Biochemist: A tyrosine on a loop between helices marks this site on ZapA, a cell division protein from Bacteroidales. The binder is a nanobody, and both chains are numbered sequentially, without an antibody scheme.

The target: MSETFVITVNIDGHSMRMTIPRNEEIIYRNAAKLLNERITNFRMNYSTLDLLTVLKMAAFETAVENQLGYFQEDAAPLVEKVKEWSQRIDDIL

The starting nanobody: QVQLVESGGGSVQAGGSLRLSCVASGDILSLYEVGWFRQAPGKEREGVAALLIRFSAPYYADSVKGRFTVSLDNAKNTVYLQMNSLKPEDTALYYCAAHTTSTPAGGKPEGYDYWGQGTQVTVSA

In silico complex, binder last:
């Protein structure tokens, strides 16, 4: 069984304490890092946007990426997945 | 592979207007951000304006704020730069640039992967 423990994560200068399973620590720390990087990039490069707008954009973009991941993992039969991979290869190349 | 083609450059007198177009070879909604840059002779390339495509959120350099407007026409696969109240200092070769990473770059050219060939804008006194 996973032991739990308390971590503190910092999001845009604000600390949050949370109790998590120990084996998930890296996931939570990577999530905070990703979100902070997005917030910082918006704030530094689009300085006329207010902070609430920046937070909403960063959060929504993260949610969109999560939803795109679900479609790629769950939706396609093997044949349809091969078609999708062919198109993604063209996009990358 | 995205190709960008600028058009709409030319010569105008101070106070005039021009509209630049940037047409993308692929679906413009596949781009994260499109930016407009300019380079005058003997000067470094500088960011002028940018647009986060799906958010329609603009960035403007202080030197053009209130005079230039960036916009998207998705149906024409085109980003526009409307340049009003032009000054001789706006004379430069104007470039359209884009990238597909989810990292906003604004006016920082090192964040852009695809570049057009440029269109000349000349503003006479």
């Amino acid at each position: 069984m996973s032991e739990t423990f308390v971590i503190t994560v910092n999001i845009d200068g604000h600390s949050m304490r949370m109790t998590i399973p120990r084996n998930e620590e890296i996931i939570y720390r990577n999530a905070a890092k990703l979100l902070n990087e997005r917030i910082t990039n918006f704030r530094m490069n689009y300085s006329t946007l207010d902070l609430l707008t920046v937070l909403k954009m960063a959060a929504f973009e993260t949610a969109v990426e999560n939803q795109l991941g679900y479609f790629q993992e769950d939706a396609a039969p093997l044949v349809e997945k091969v078609k999708e991979w062919s198109q993604r290869i063209d996009d990358i190349l | 592979q995205v190709q960008l083609v600028e058009s709409g450059g030319g010569s105008v007198q101070a106070g005039g207007s021009l509209r630049l177009s940037c047409v993308a070879s692929g679906d413009i909604l596949s781009l994260y951000e499109v930016g407009w840059f300019r380079q005058a002779p003997g000067k470094e390339r500088e960011g002028v304006a940018a647009l986060l495509i799906r958010f329609s959120a603009p960035y403007y350099a202080d030197s053009v704020k209130g005079r230039f407007t960036v916009s998207l026409d998705n149906a024409k696969n085109t980003v526009y730069l409307q340049m009003n109240s032009l000054k001789p200092e706006d004379t430069a070769l104007y470039y359209c640039a884009a990238h597909t990473t989810s990292t906003p770059a604004g006016g920082k050219p090192e964040g852009y992967d695809y570049w057009g060939q440029g269109t000349q804008v000349t503003v006479s006194a």

Structural biologist: Every structure and binding effect here is computed, not measured. That tyrosine is the target's Tyr46, surrounded by the binder's Glu33 from CDR1, Leu52 and Tyr59 from CDR2, and Pro104 from CDR3. Each round changes the best nanobody so far, which we call the reference.

Biochemist: With isoleucine in place of Glu33 and tryptophan in place of Phe55, is the nanobody a weaker or stronger partner?

Structural biologist: Far weaker, by prediction, with no reliable binding position. Glu33 hydrogen-bonds to the target's Tyr46, and Phe55 in CDR2 rests against its Met57. Isoleucine cannot make that bond, though either change could be responsible.

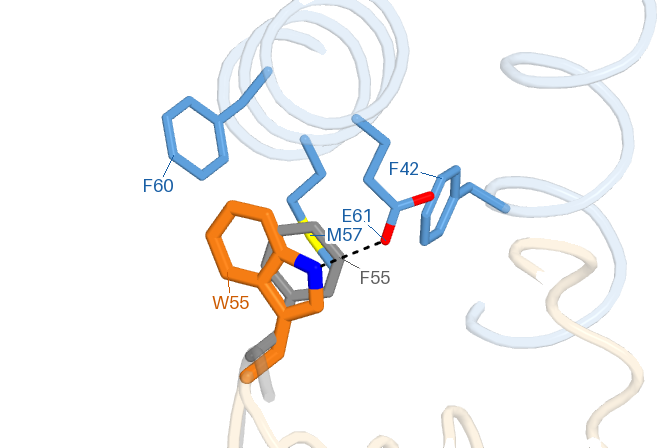
Tryptophan in place of Phe55 near target Met57, Phe60 and Glu61, with the old side chain gray, the new one orange and target residues blue. These views use one predicted model apiece and draw its polar contacts as dashes; some don't hold up in repeat predictions, and the text doesn't count them.

Biochemist: How do valine in place of Leu52 and phenylalanine in place of Lys108 affect the favourability of binding?

Structural biologist: It drops sharply in the model, leaving no dependable complex. Valine may fall short of the target's Phe42 and Tyr46, which leucine reaches, and phenylalanine cannot reproduce the CDR3 lysine's hydrogen bond to target Asn45.

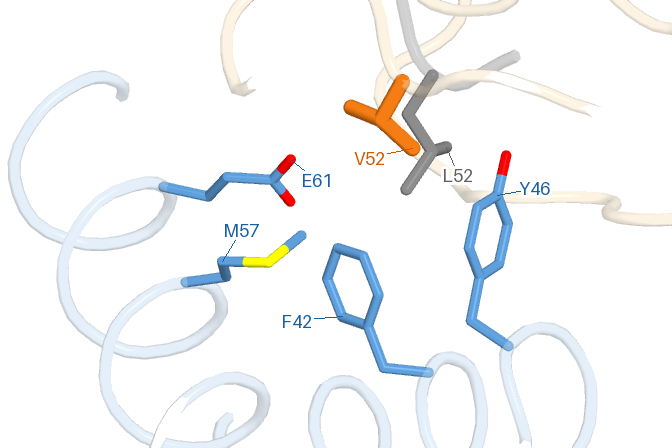
Valine in place of Leu52, near target Phe42 and Tyr46.

Biochemist: Rate glycine in place of Pro104 with alanine in place of Pro109: helps, hurts, or neutral?

Structural biologist: Hurts badly, the prediction says, and the docking becomes uncertain. Pro104 lies against the target's Asn41, Phe42 and Tyr46, whereas Pro109 has no consistent contact. Removing both prolines may cost packing and loosen CDR3.

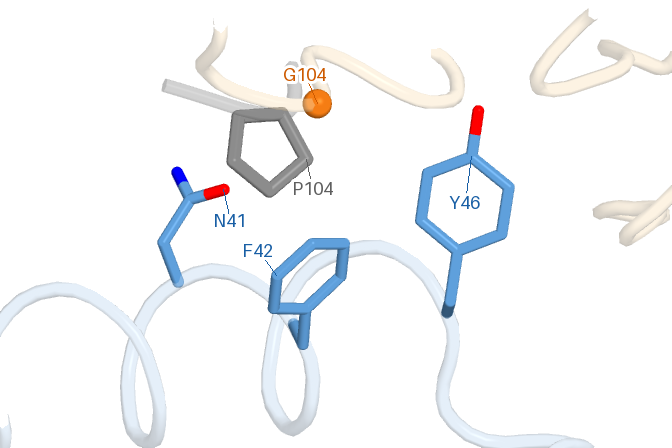
Glycine in place of Pro104, beside target Asn41, Phe42 and Tyr46.

Biochemist: Weaker or stronger with glycine in place of Tyr59 and aspartate in place of Ser102?

Structural biologist: Predicted to be much weaker, without a trustworthy arrangement. Glycine removes a ring that leans on target Tyr46. Ser102 in CDR3 grazes the target's Glu61 and Glu65, which might repel aspartate.

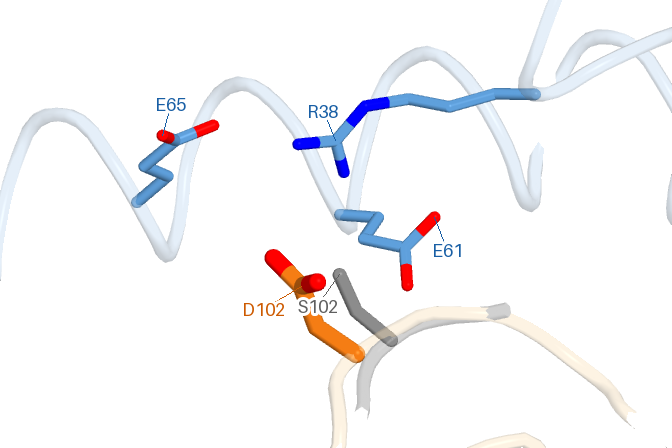
Aspartate in place of Ser102, near target Arg38, Glu61 and Glu65.

Biochemist: What happens to binding with serine in place of Pro58 and histidine in place of Ala105?

Structural biologist: It is essentially unaffected in the model, so the starting design remains the reference. Before and after, position 58 only brushes the target's Tyr46 and Thr48, and position 105 its Asn45.

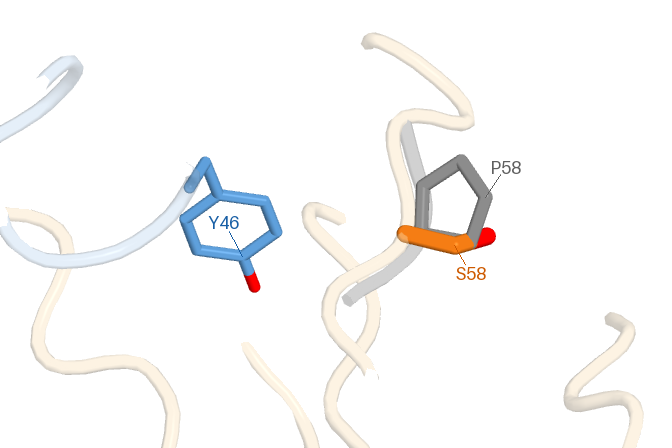
Serine in place of Pro58, near target Tyr46.

Biochemist: How would you rate tryptophan in place of Phe55 with valine in place of Ala57?

Structural biologist: The pair helps predicted binding and becomes the reference. Tryptophan keeps the contact with target Met57, spreads onto Phe60 and Glu61, and hydrogen-bonds to Glu61, as phenylalanine's ring cannot. Alanine only skims the target, while valine settles against its Tyr46 and Leu49. Both plausibly contribute, and the first round's loss now points toward isoleucine at 33.

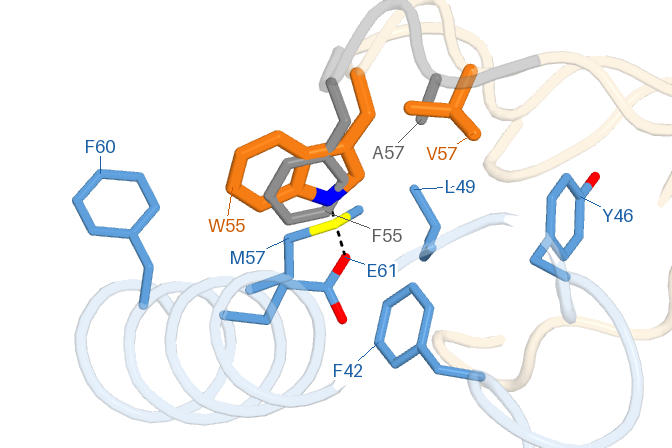
Tryptophan in place of Phe55 and valine in place of Ala57, with target Tyr46, Leu49, Met57, Phe60 and Glu61.

Biochemist: Do phenylalanine in place of Val57 and methionine in place of Pro104 make a weaker or stronger partner?

Structural biologist: A far weaker one is expected, and no convincing complex emerges. Both existing residues already sit against target Tyr46, so larger ones may crowd it.

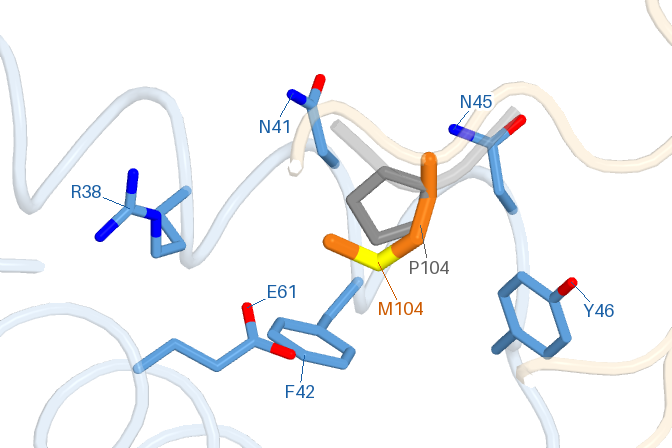
Methionine in place of Pro104, near target Asn41, Phe42, Asn45 and Tyr46.

Biochemist: How does favourability respond to arginine in place of Tyr32 and valine in place of Pro104?

Structural biologist: It goes up in the calculation, and both are carried forward. In CDR1, arginine trades tyrosine's hydrogen bond and packing with target Glu61 for a salt bridge. Valine retains proline's contacts, including the backbone hydrogen bond to target Asn45, and adds one to Asn41, perhaps because it has the backbone NH that proline lacks. Meanwhile, the binder's Ser102 loses a hydrogen bond to target Glu65, and its Thr103 eases off Asn41.

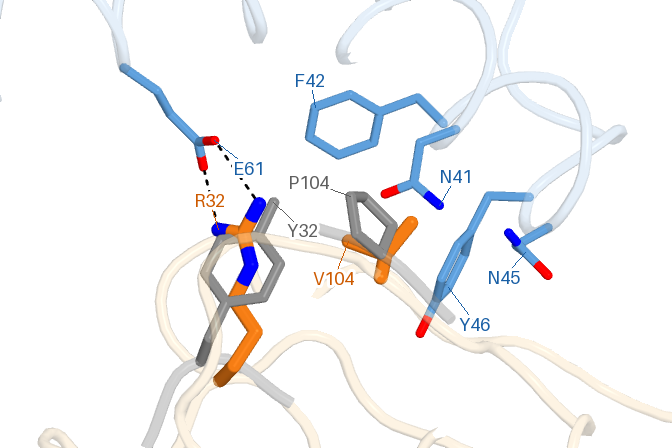
Valine in place of Pro104 and arginine in place of Tyr32, with target Asn41, Asn45 and Glu61.

Biochemist: Do proline in place of Glu33 and valine in place of Tyr59 help or hurt?

Structural biologist: They hurt greatly in the model, which cannot place the binder reliably. Both original residues hold target Tyr46, so the pair probably sacrifices a hydrogen bond and aromatic packing together.

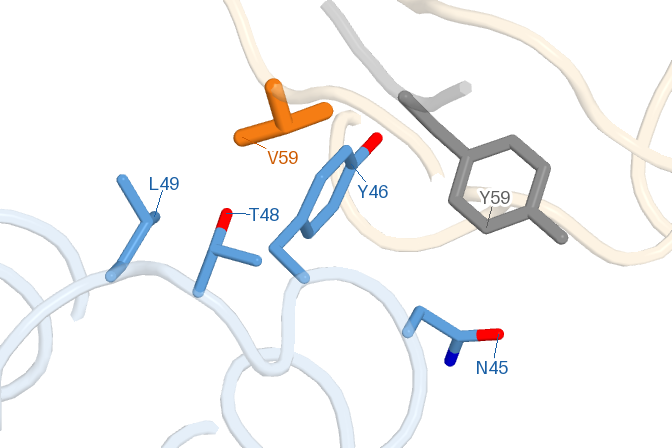
Valine in place of Tyr59, near target Tyr46 and Thr48.

Biochemist: Weaker or stronger with histidine in place of Thr103 and tyrosine in place of Val104?

Structural biologist: Much weaker, as computed, with the interface unresolved. Thr103 hardly meets the target, but Val104 nestles among its Asn41, Phe42, Asn45 and Tyr46, where an aromatic ring may not fit.

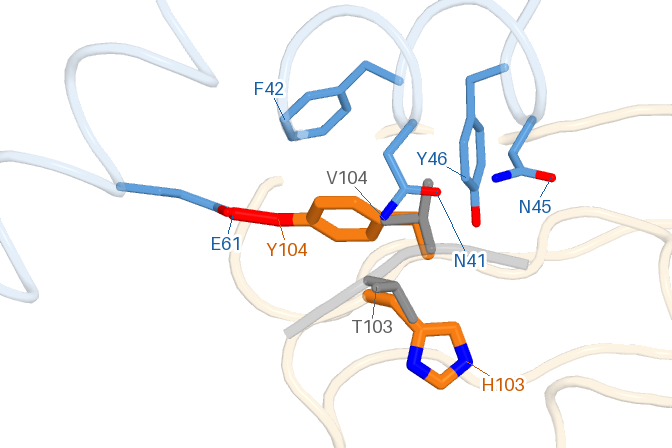
Tyrosine in place of Val104 and histidine in place of Thr103, near target Asn41, Phe42, Asn45 and Tyr46.

Biochemist: How is binding affected by valine in place of Tyr59 and tryptophan in place of Val104?

Structural biologist: Its predicted favourability falls steeply, and no clear docking survives. Both positions touch target Tyr46; shrinking one may leave a gap, while enlarging the other may cause a clash.

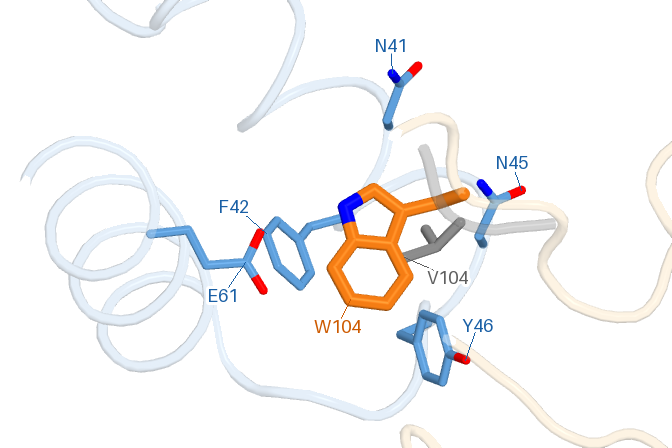
Tryptophan in place of Val104, near target Phe42, Asn45 and Tyr46.

Biochemist: Rate asparagine in place of Arg32 with tryptophan in place of Leu52.

Structural biologist: About neutral, by prediction, so the reference stands. The salt bridge to target Glu61 disappears, as does binder Lys108's packing against Asn45. But tryptophan reaches the target's Phe42, Tyr46 and Met57, where leucine now meets only Tyr46. Gains and losses may cancel.

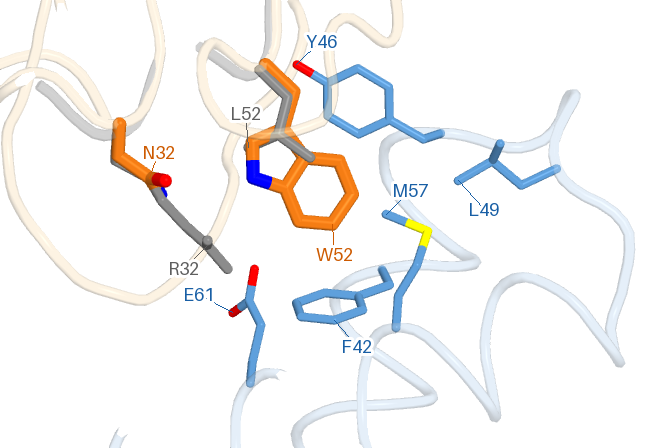
Tryptophan in place of Leu52 and asparagine in place of Arg32, with target Phe42, Tyr46, Met57 and Glu61.

Biochemist: Is the variant with glycine in place of Leu51 and phenylalanine in place of Leu52 weaker or stronger?

Structural biologist: Far weaker in the model, with no credible placement. Contacts don't explain it: Leu51 only grazes target Tyr46, and position 52 accommodates the larger tryptophan. Glycine might undermine the support for CDR2.

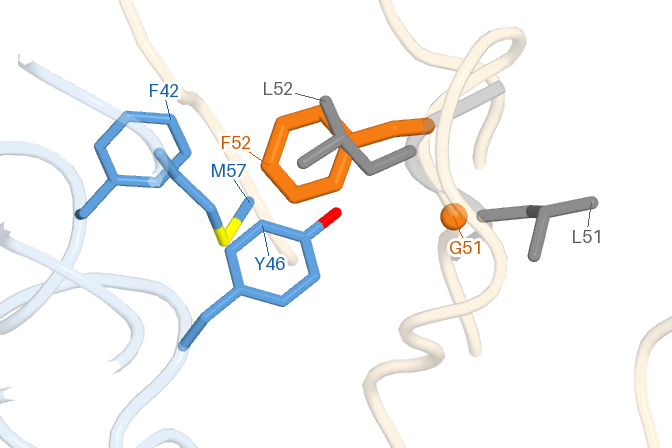
Phenylalanine in place of Leu52 and glycine in place of Leu51, overlaid on the reference pose near target Phe42, Tyr46 and Met57.

Biochemist: What do isoleucine in place of Leu51 and phenylalanine in place of Tyr59 do to favourability?

Structural biologist: The computed outcome is about the same, and neither is kept. Position 51 still skims target Tyr46, and phenylalanine presses against it as tyrosine does, suggesting the ring at 59 matters more than its hydroxyl here.

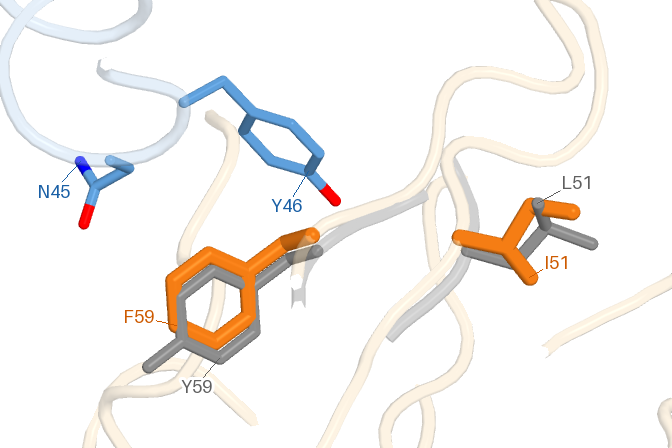
Phenylalanine in place of Tyr59 and isoleucine in place of Leu51, near target Asn45 and Tyr46.

Biochemist: Arginine in place of Trp55 with glutamine in place of Val104: helps, hurts, or neutral?

Structural biologist: Predicted to hurt severely, leaving the geometry in doubt. Trp55 covers the target's Met57 and Phe60, and Val104 its Phe42 and Tyr46. Flexible polar side chains probably suit those largely hydrophobic surfaces poorly.

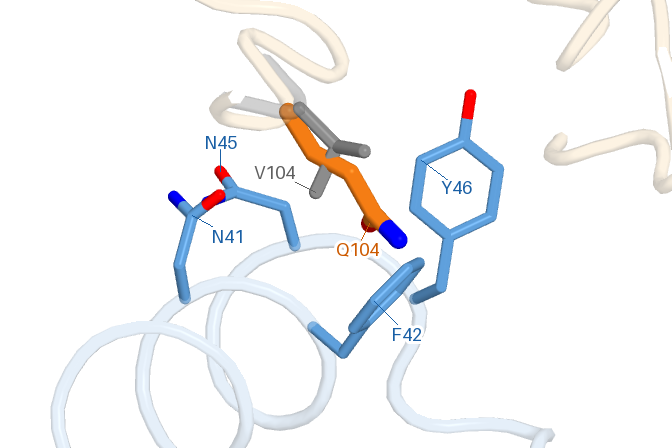
Glutamine in place of Val104, overlaid on the reference pose near target Asn41, Phe42, Asn45 and Tyr46.

Biochemist: Weaker or stronger with tyrosine in place of Arg32 and leucine in place of Val57?

Structural biologist: Much weaker, the model suggests, without a settled complex. Tyrosine gives up the salt bridge to target Glu61 but is tolerated in earlier designs. Suspicion therefore falls on leucine, perhaps too long for valine's spot against the target's Tyr46 and Leu49.

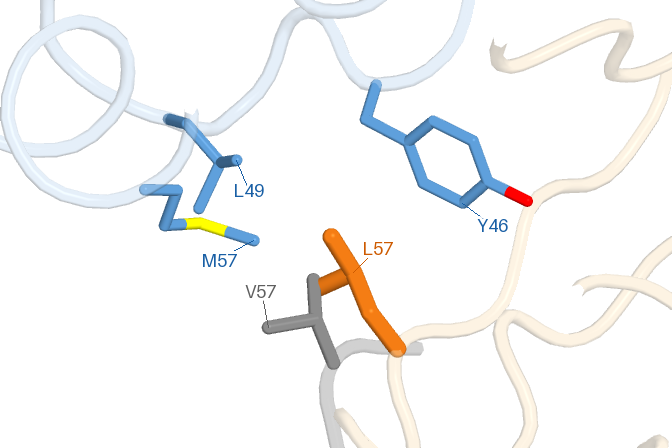
Leucine in place of Val57, near target Tyr46, Leu49 and Met57.

Biochemist: How does binding fare with glycine in place of Thr103 and proline in place of Val104?

Structural biologist: Its expected favourability plunges, and the binder's position is unclear. Proline could forfeit the backbone bond to target Asn41, yet earlier designs accept it, so the neighbouring glycine may also unsettle the loop.

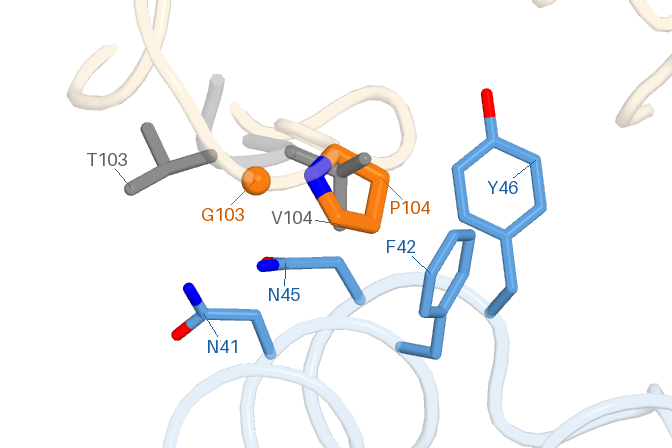
Proline in place of Val104 and glycine in place of Thr103, near target Asn41 and Asn45.

Biochemist: Rate isoleucine in place of Leu52 with leucine in place of Gly107.

Structural biologist: Helps, by prediction, giving a new reference. Isoleucine touches target Phe42 as well as Tyr46. The binder's Tyr59 gains a hydrogen bond to target Ser47 and contact with Thr48, and its Thr103 returns to Asn41, though Lys108 stops packing against Asn45. Position 107 in CDR3 has no persistent target contact either way, so any contribution from it is probably indirect.

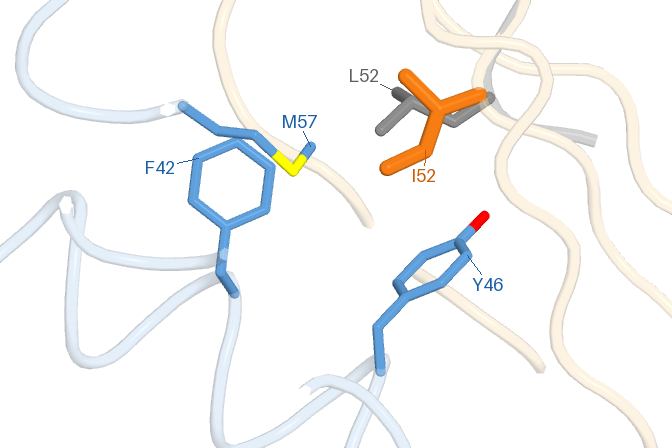
Isoleucine in place of Leu52, near target Phe42, Tyr46 and Met57.

Biochemist: Do asparagine in place of Arg32 and tyrosine in place of Leu51 give a weaker or stronger partner?

Structural biologist: Weaker, as modelled, so neither stays. Tyr51 gains a backbone hydrogen bond to target Tyr46, but target Glu61 loses both its salt bridge and its packing with binder Trp55, which seems to outweigh the gain.

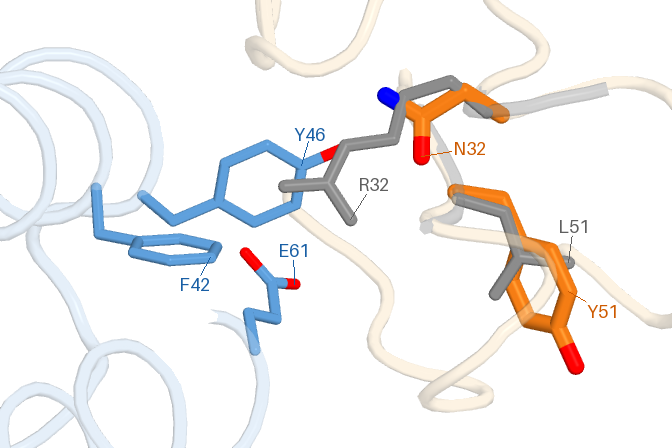
Asparagine in place of Arg32 and tyrosine in place of Leu51, with target Phe42, Tyr46 and Glu61.

Biochemist: Which design comes out best overall?

Structural biologist: The one carrying Arg32, Ile52, Trp55, Val57, Val104 and Leu107. Its predicted binding is far better than the starting nanobody's, with moderate confidence in the interface.

Its sequence: QVQLVESGGGSVQAGGSLRLSCVASGDILSLREVGWFRQAPGKEREGVAALIIRWSVPYYADSVKGRFTVSLDNAKNTVYLQMNSLKPEDTALYYCAAHTTSTVAGLKPEGYDYWGQGTQVTVSA

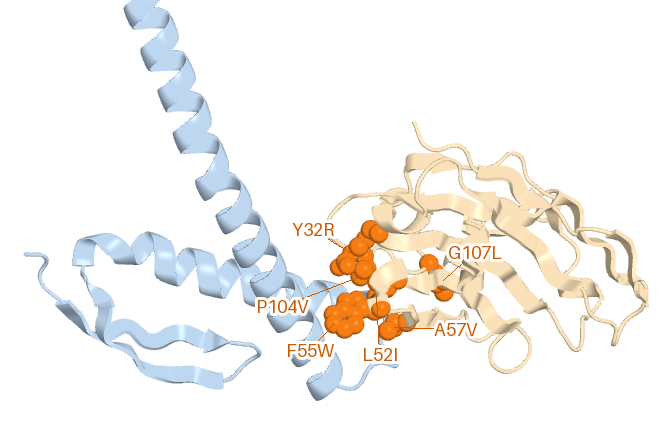
The whole final complex, with the target pale blue, the binder pale orange and side chains that differ from the start as orange spheres.

Biochemist: So what does this target want from a binder?

Structural biologist: The predictions favour enclosing its Tyr46 with a hydrogen-bonding glutamate at binder position 33, an aromatic ring at 59, and branched hydrophobic residues at 52, 57 and 104. They also favour tryptophan at 55 over the target's Met57 and Phe60, arginine at 32 opposite its Glu61, backbone hydrogen bonds from 104 to its Asn41 and Asn45, and lysine at 108 bonding to Asn45.

They argue against side chains larger than valine at 57 or 104, losing the glutamate at 33 or the ring at 59, and introducing glycine at 51, 103 or 104. Because the changes come in pairs, each of these single-position preferences remains an inference.